Mutating a nanobody against a bacterial DUF488 protein

The target is a bacterial DUF488 domain-containing protein.

Target sequence: MPQYSVYTVGHGSEDWDSFARRLSGHNIEVLMDVRAWPYVDASWFNRDRLEHNTRKKGWEYLWLGAKLGALTEDGRLDYLAKEREKRYQDGIVELMNMAAERNVCILSSQLDPMESHRHHLVAQTLMRHDIGVKHILGDGELLPAQADLFHGLPG

Starting nanobody, numbered sequentially along the chain: QVQLVESGGGLVQAGGSLRLSCAASGFTGSVWRMEWYRQAPGKEREGVALIYGNGHGTRYADSVKGRFTISRDNAKNTVYLQMNSLKPEDTAVYYCNVIVGGKDGSVKTYWGQGTQVTVSA

Modelled complex:
Amino acid sequence: MPQYSVYTVGHGSEDWDSFARRLSGHNIEVLMDVRAWPYVDASWFNRDRLEHNTRKKGWEYLWLGAKLGALTEDGRLDYLAKEREKRYQDGIVELMNMAAERNVCILSSQLDPMESHRHHLVAQTLMRHDIGVKHILGDGELLPAQADLFHGLPG
Amino acid sequence: QVQLVESGGGLVQAGGSLRLSCAASGFTGSVWRMEWYRQAPGKEREGVALIYGNGHGTRYADSVKGRFTISRDNAKNTVYLQMNSLKPEDTAVYYCNVIVGGKDGSVKTYWGQGTQVTVSA
């Protein structure tokens, strides 16, 4: 039973203060960064800056981009193969364990969840484990995630 | 600009065959998968078949297994749906899509306009 939910967010191109307000509105306690490459020049959302600002807000920051990023270990886009990787499965367990105790939000770059692996990969996996997923949209409103068509069909 | 062009639809008698094509162009990034869907009048759109990028696998709805085959020509960025042993209940508008991903985690889905398949008794 989904006794708890995982939140998701995309940072887009907004500034830190606007981003932080969206998360504060939903009592987020842990930010889990699932970007495989969390570095952009001169951006508040580069890993080091993001970790610093997240801690200043009193939140916990974790980078899980190697485990939960969009690419396989050998750099391919293949969600079927990604889901079979031990590191992906371990990352999902880590995410679920944290979310059972804290309000956890996973982060990727794209503002629109429908344009991000956070919806099409990670959220789909969570929903198969009966974990609710709620996307924090750019206006701060929540959108409950829906299962993609064909996801989970046997081969 | 991205374009998907379906073709190959038409009218066929039950038991006959059709081959649908969907040619995709104008996108950048890696193809994650290509899919065929169908929608009959008054019904919800349903998945028919998919093929993953690199040709690693295919999936089929139970209603079409053994009769339909999805395949892909990577050089032409074209996906095909071979439909054999057609039944009147296969009558629908058939849509293709392509789902493209980037290294930054981006996902983009592009849809075609659809092609009509009508199977007469």
């Amino acid at each position: 039973m989904p006794q708890y939910s995982v939140y998701t967010v995309g940072h887009g191109s907004e500034d830190w203060d606007s981003f932080a307000r969206r998360l504060s509105g939903h009592n987020i306690e842990v930010l889990m960064d699932v970007r495989a490459w969390p570095y952009v020049d001169a951006s508040w959302f580069n890993r080091d800056r993001l970790e610093h600002n997240t801690r200043k807000k009193g939140w916990e920051y974790l980078w899980l981009g190697a485990k939960l990023g969009a690419l396989t270990e050998d750099g391919r886009l293949d969600y079927l193969a990604k889901e079979r990787e031990k590191r992906y499965q371990d990352g999902i367990v880590e995410l679920m364990n944290m979310a059972a105790e804290r309000n956890v939000c996973i982060l990727s770059s794209q503002l629109d969840p429908m344009e991000s692996h956070r919806h099409h990969l990670v959220a789909q996996t969570l929903m198969r484990h009966d974990i609710g997923v709620k996307h924090i949209l750019g206006d701060g409103e929540l959108l409950p995630a829906q299962a993609d068509l064909f996801h989970g069909l046997p081969g | 600009q991205v374009q998907l062009v379906e073709s190959g639809g038409g009218l066929v008698q039950a038991g006959g065959s059709l081959r649908l094509s969907c040619a995709a162009s104008g996108f950048t990034g890696s193809v994650w998968r290509m899919e065929w869907y169908r929608q009959a009048p008054g019904k919800e759109r349903e998945g028919v078949a998919l093929i993953y990028g690199n040709g690693h696998g295919t999936r089929y709805a139970d209603s079409v297994k053994g009769r339909f085959t999805i395949s892909r020509d990577n050089a032409k960025n074209t996906v095909y749906l071979q439909m054999n042993s057609l039944k009147p209940e296969d009558t629908a508008v058939y849509y293709c899509n392509v789902i493209v991903g980037g290294k930054d985690g981006s996902v983009k889905t592009y849809w075609g306009q659809g092609t009509q398949v009508t199977v007469s008794a």

Every structure and binding outcome here is predicted by computation, and none is measured.

Problem: Does A49K, in the nanobody's framework, improve its affinity for the target?

Solution: No, predicted affinity holds about steady. Alanine and lysine both merely graze the target's F150. Elsewhere, binder R33 gains a salt bridge to target D148 and binder Y60 meets target P154, but to no clear benefit. The starting design remains the reference, the best design so far, on which each step builds.

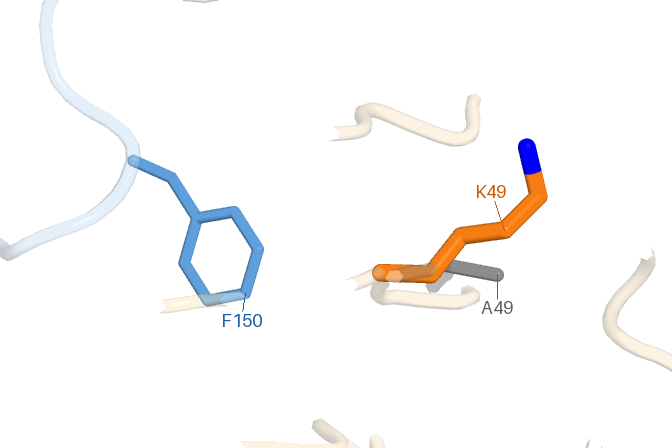
A49K beside target F150, with the old side chain in gray, the new one in orange and the target in blue. The close-ups each come from a single predicted structure, whose polar contacts are dashed; the discussion ignores those that don't recur across predictions.

Problem: Is the V107K variant, changed in CDR3, predicted to be the better binder?

Solution: No, it is predicted to be far worse. The binder's V107 makes a backbone-to-backbone hydrogen bond with target E115 and rests against E115, S116 and H120. With lysine, no reliable bound arrangement emerges. A long, charged chain probably fits this spot poorly, even with a glutamate nearby.

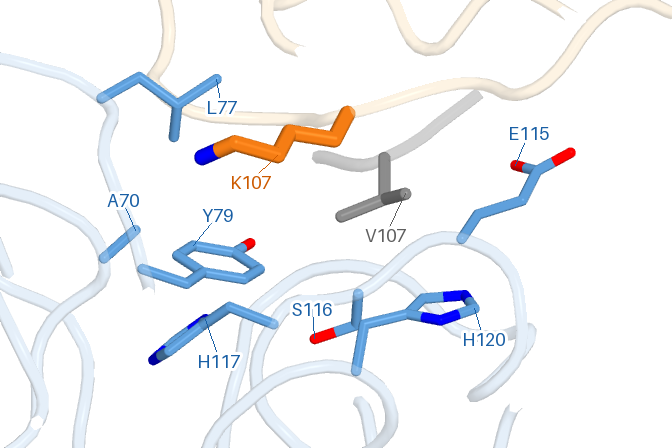
V107K overlaid on the reference pose, near target E115, S116, H117 and H120.

Problem: What consequence does V107R have for binding to the target?

Solution: Predicted binding becomes much weaker. Arginine also leaves the complex uncertain, with nothing dependable in place of valine's contacts with target E115, S116 and H120. The two results suggest that a compact, nonpolar shape matters more here than a complementary charge.

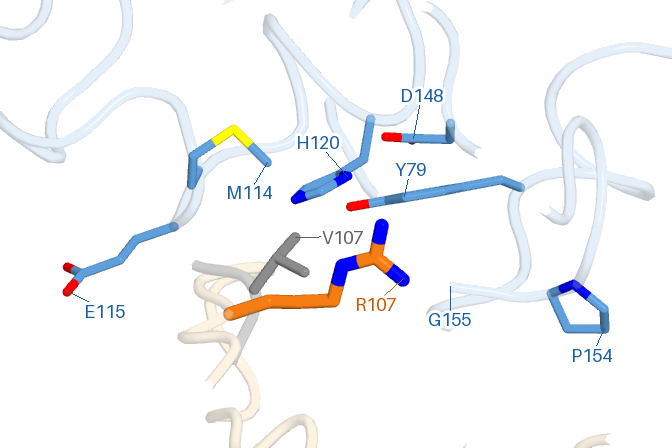
V107R with target residues including Y79, M114, E115 and H120.

Problem: Does G105T, also in CDR3, improve or worsen binding?

Solution: It worsens predicted binding sharply. The binder's G105 hydrogen-bonds to the backbone of target H117, and the threonine variant cannot be placed with confidence. Threonine branches right next to the backbone, which may disturb this close approach.

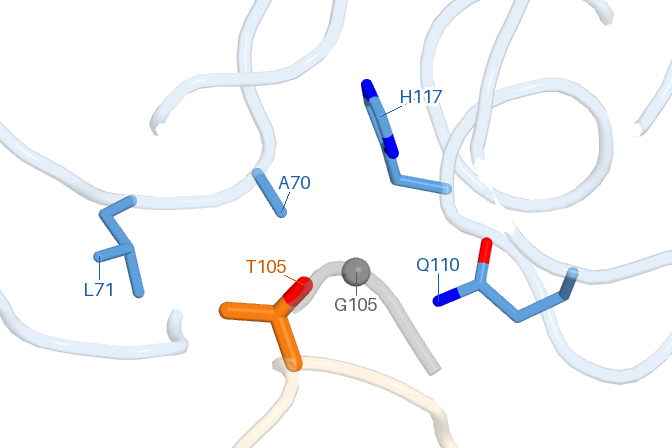
G105T with target A70, L71, Q110 and H117.

Problem: Can you tell whether G101K improves the nanobody's affinity?

Solution: Predicted affinity drops steeply. This CDR3 glycine only brushes target L77, and with lysine there is no convincing model of the complex. A charge may be unwelcome beside that leucine, which offers no polar partner to replace the surrounding water.

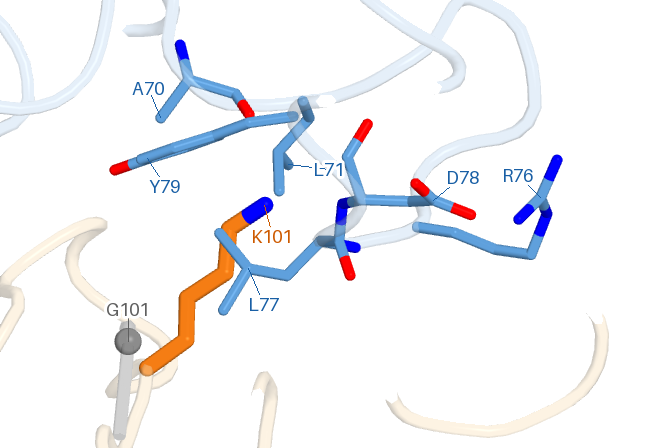
G101K overlaid on the reference pose, near target R76, L77, D78 and Y79.

Problem: Is the framework variant G47M expected to bind better than the reference?

Solution: No, it is expected to bind far worse. The binder's G47 lies just within reach of target F150, and methionine leaves the binding mode unresolved. It may crowd the phenylalanine or upset the nanobody's own framework, but so faint a contact cannot settle which.

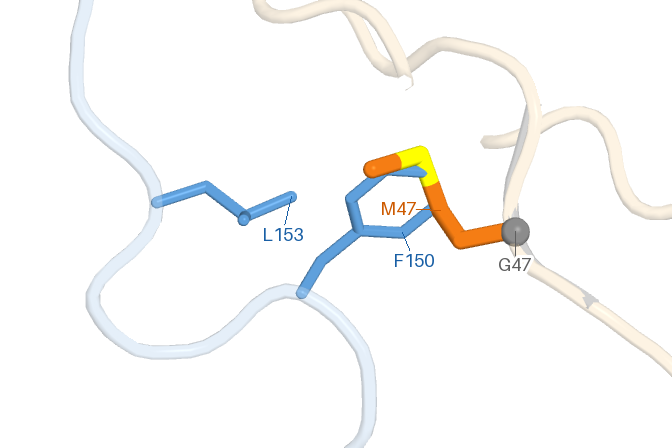
G47M overlaid on the reference pose, near target F150 and L153.

Problem: What does G105S do to binding?

Solution: Modelled binding becomes much weaker. The reference's backbone bond to target H117 gives way to an uncertain complex. Serine is small and unbranched, so threonine's branching cannot be the whole story. Perhaps both give up glycine's backbone freedom without gaining anything in return.

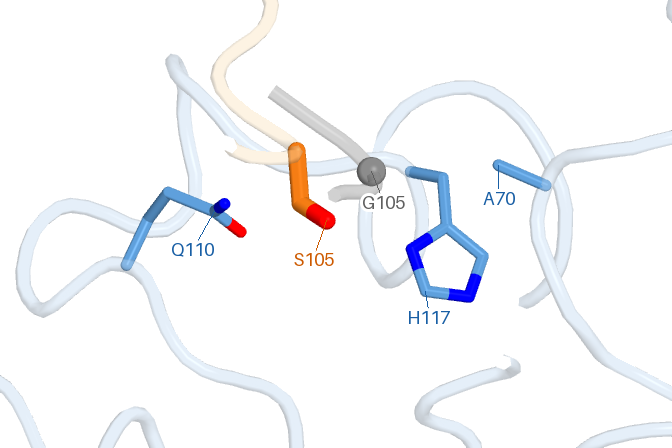
G105S overlaid on the reference pose, near target A70, Q110 and H117.

Problem: Does V107P help or hurt binding to the target?

Solution: It hurts predicted binding badly, and no trustworthy pose is found. Proline is compact and nonpolar like valine, but it restricts the backbone and lacks an amide hydrogen. Either feature could spoil the backbone pairing with target E115.

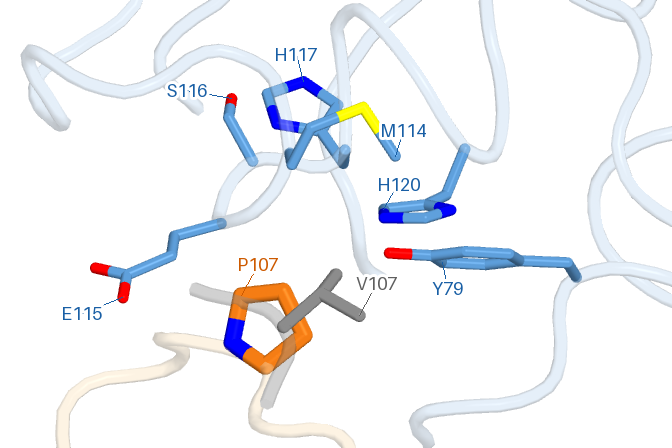
V107P overlaid on the reference pose, near target M114, E115, S116 and H120.

Problem: Does the CDR3 mutation G102Y raise affinity for the target?

Solution: Yes, predicted affinity improves. The glycine has no consistent contact, and the tyrosine only skims target L77, which hardly explains the gain. The benefit may be indirect, since binder E35 and L50 now lean on target L149, and binder R59 on target F150. G102Y is carried forward in the new reference.

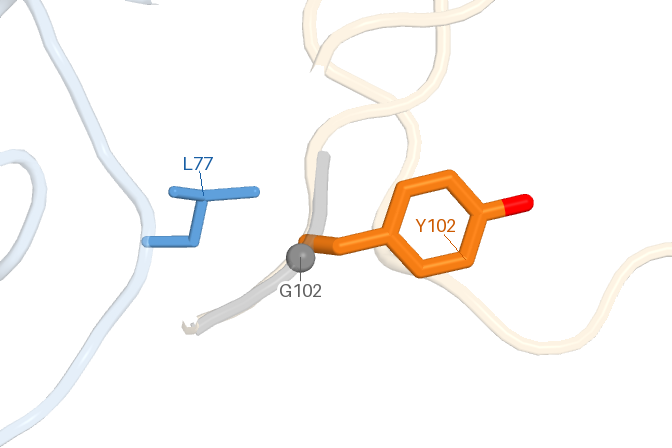
G102Y beside target L77.

Problem: Is the K108Q variant predicted to be the better binder here?

Solution: No, it is predicted to be much worse. K108, in the binder's CDR3, lies against target E115 and forms a salt bridge with it. Glutamine is fairly long and polar but neutral, and the variant has no well-defined placement. The charge pair therefore looks like an important anchor.

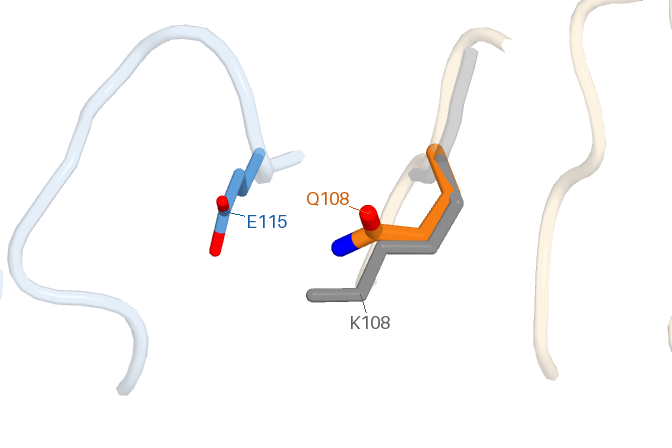
K108Q beside target E115.

Problem: What consequence does Y102P have for binding?

Solution: Computed binding becomes far weaker. The tyrosine has only a glancing contact with target L77, yet proline puts the whole complex in doubt. The likelier cause is that proline forces CDR3 into an unsuitable shape, so the reference keeps Y102.

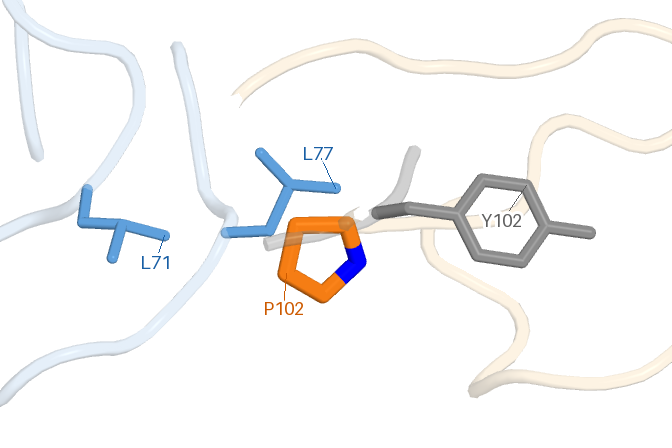
Y102P with target L71 and L77.

Problem: Does G105L strengthen or weaken binding?

Solution: It weakens predicted binding greatly. Where glycine pairs with the backbone of target H117, leucine yields no credible bound structure. Hydrophobic bulk seems to repay the loss of glycine no better than a short hydroxyl side chain does.

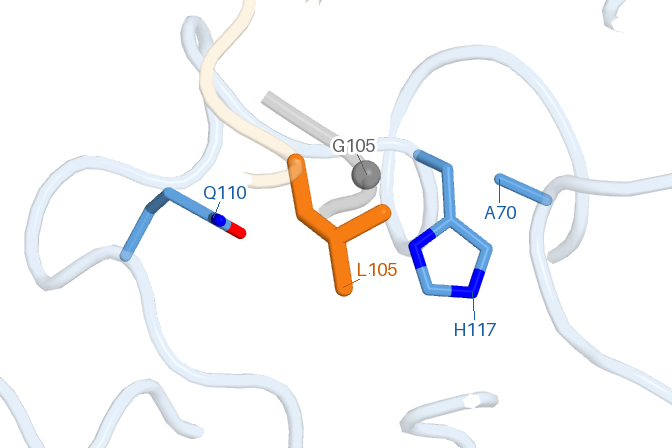
G105L overlaid on the reference pose, near target A70, Q110 and H117.

Problem: Does G101L improve the affinity of this binder?

Solution: Yes, predicted affinity rises. Glycine hardly reaches target L77, whereas leucine nestles against both L77 and Y79, plausibly because a nonpolar chain suits these aliphatic and aromatic neighbors. Binder H56 also gains a hydrogen bond to target D78 and a contact with L80, while binder E35, Y37 and L50 lose their hold on target L149. G101L joins G102Y in the reference.

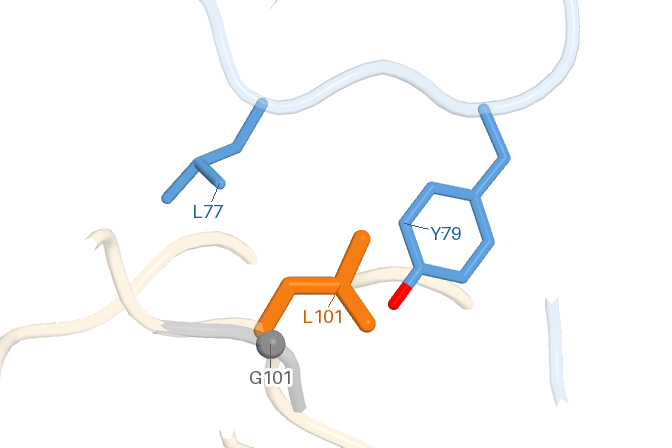
G101L with target L77 and Y79.

Problem: Is the G105E variant expected to bind better than the reference?

Solution: Yes, it is predicted to bind better. In place of glycine's backbone bond to target H117, glutamate lies against target R35, A36, A70 and H117 and hydrogen-bonds to the backbones of A36 and A70. Binder K103 loses its contact with target L71. Glutamate seems to combine reach with hydrogen bonding, where serine and threonine are short and leucine is nonpolar. Those mutations are tested on earlier references, however, so the comparison is imperfect. G105E is kept.

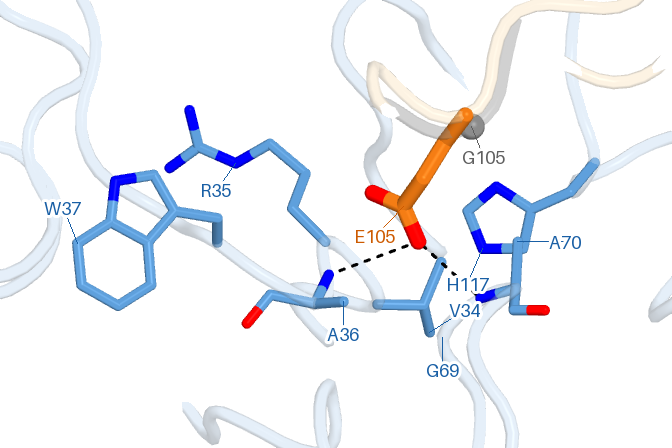
G105E with target residues including R35, A36, A70 and H117.

Problem: What effect does L101E have on binding to the target?

Solution: Predicted binding becomes much weaker. Leucine sits against target L77 and Y79, while glutamate gives no dependable model of the complex. Both charges have now fared poorly at binder position 101, supporting the idea that this patch prefers a hydrophobic partner. L101 stays.

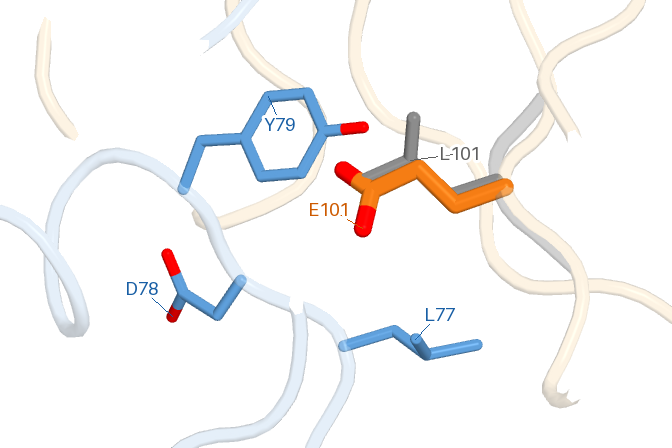
L101E with target L77, D78 and Y79.

Problem: Does N54H, in CDR2, improve or worsen binding?

Solution: It improves predicted binding. Asparagine hydrogen-bonds to target D78, whereas histidine rests on D78 and hydrogen-bonds to the backbone of target L77. Its ring may help by adding packing surface while remaining polar. Binder H56 now packs against target D78 too, and binder E35 and L50 regain target L149. N54H enters the reference.

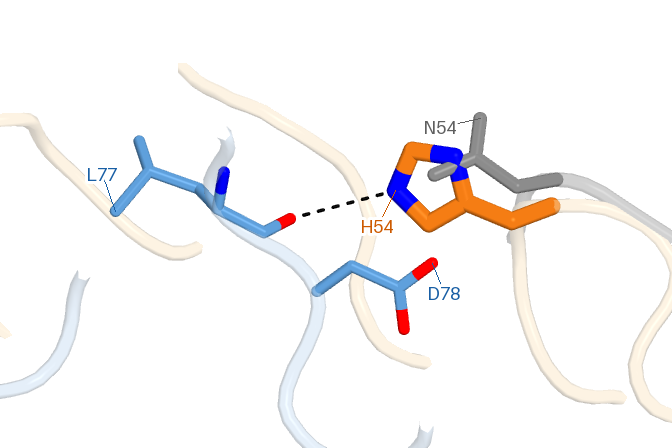
N54H with target L77 and D78.

The best design overall is N54H+G101L+G102Y+G105E, which has a confidently modelled interface and is predicted to bind far better than the starting nanobody.

Final sequence: QVQLVESGGGLVQAGGSLRLSCAASGFTGSVWRMEWYRQAPGKEREGVALIYGHGHGTRYADSVKGRFTISRDNAKNTVYLQMNSLKPEDTAVYYCNVIVLYKDESVKTYWGQGTQVTVSA

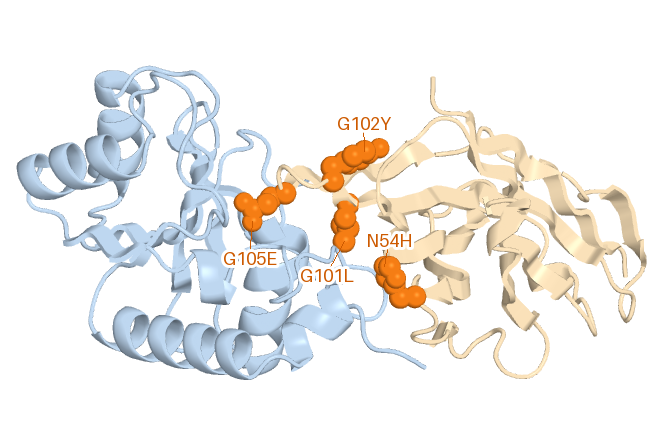
The whole final complex, with the target in pale blue, the binder in pale orange and the side chains that differ from the start as orange spheres.

The predictions favor a binder whose CDR3 matches several neighboring patches of the target. At binder position 101 they favor a hydrophobic side chain against target L77 and Y79, and at 105 a glutamate that reaches the backbone of target A36 and A70. They favor keeping the compact valine at 107, paired with the backbone of target E115, and the positive lysine at 108 for its salt bridge to that same glutamate. Tyrosine at 102 helps too, perhaps indirectly.

Around this core, the favored design sets CDR2 histidines 54 and 56 against the target's L77, D78 and L80, combining packing with hydrogen bonds. Binder W32 meets target Y79 and H120, while binder E35, Y37, L50, R59 and A61 cover target L149 and F150, although no step tests these six positions.

The predictions argue against lysine or glutamate at binder position 101, long basic residues at 107, proline at 102 or 107, and neutral glutamine at 108. They also disfavor serine, threonine or leucine at 105, and methionine in place of the framework glycine at 47.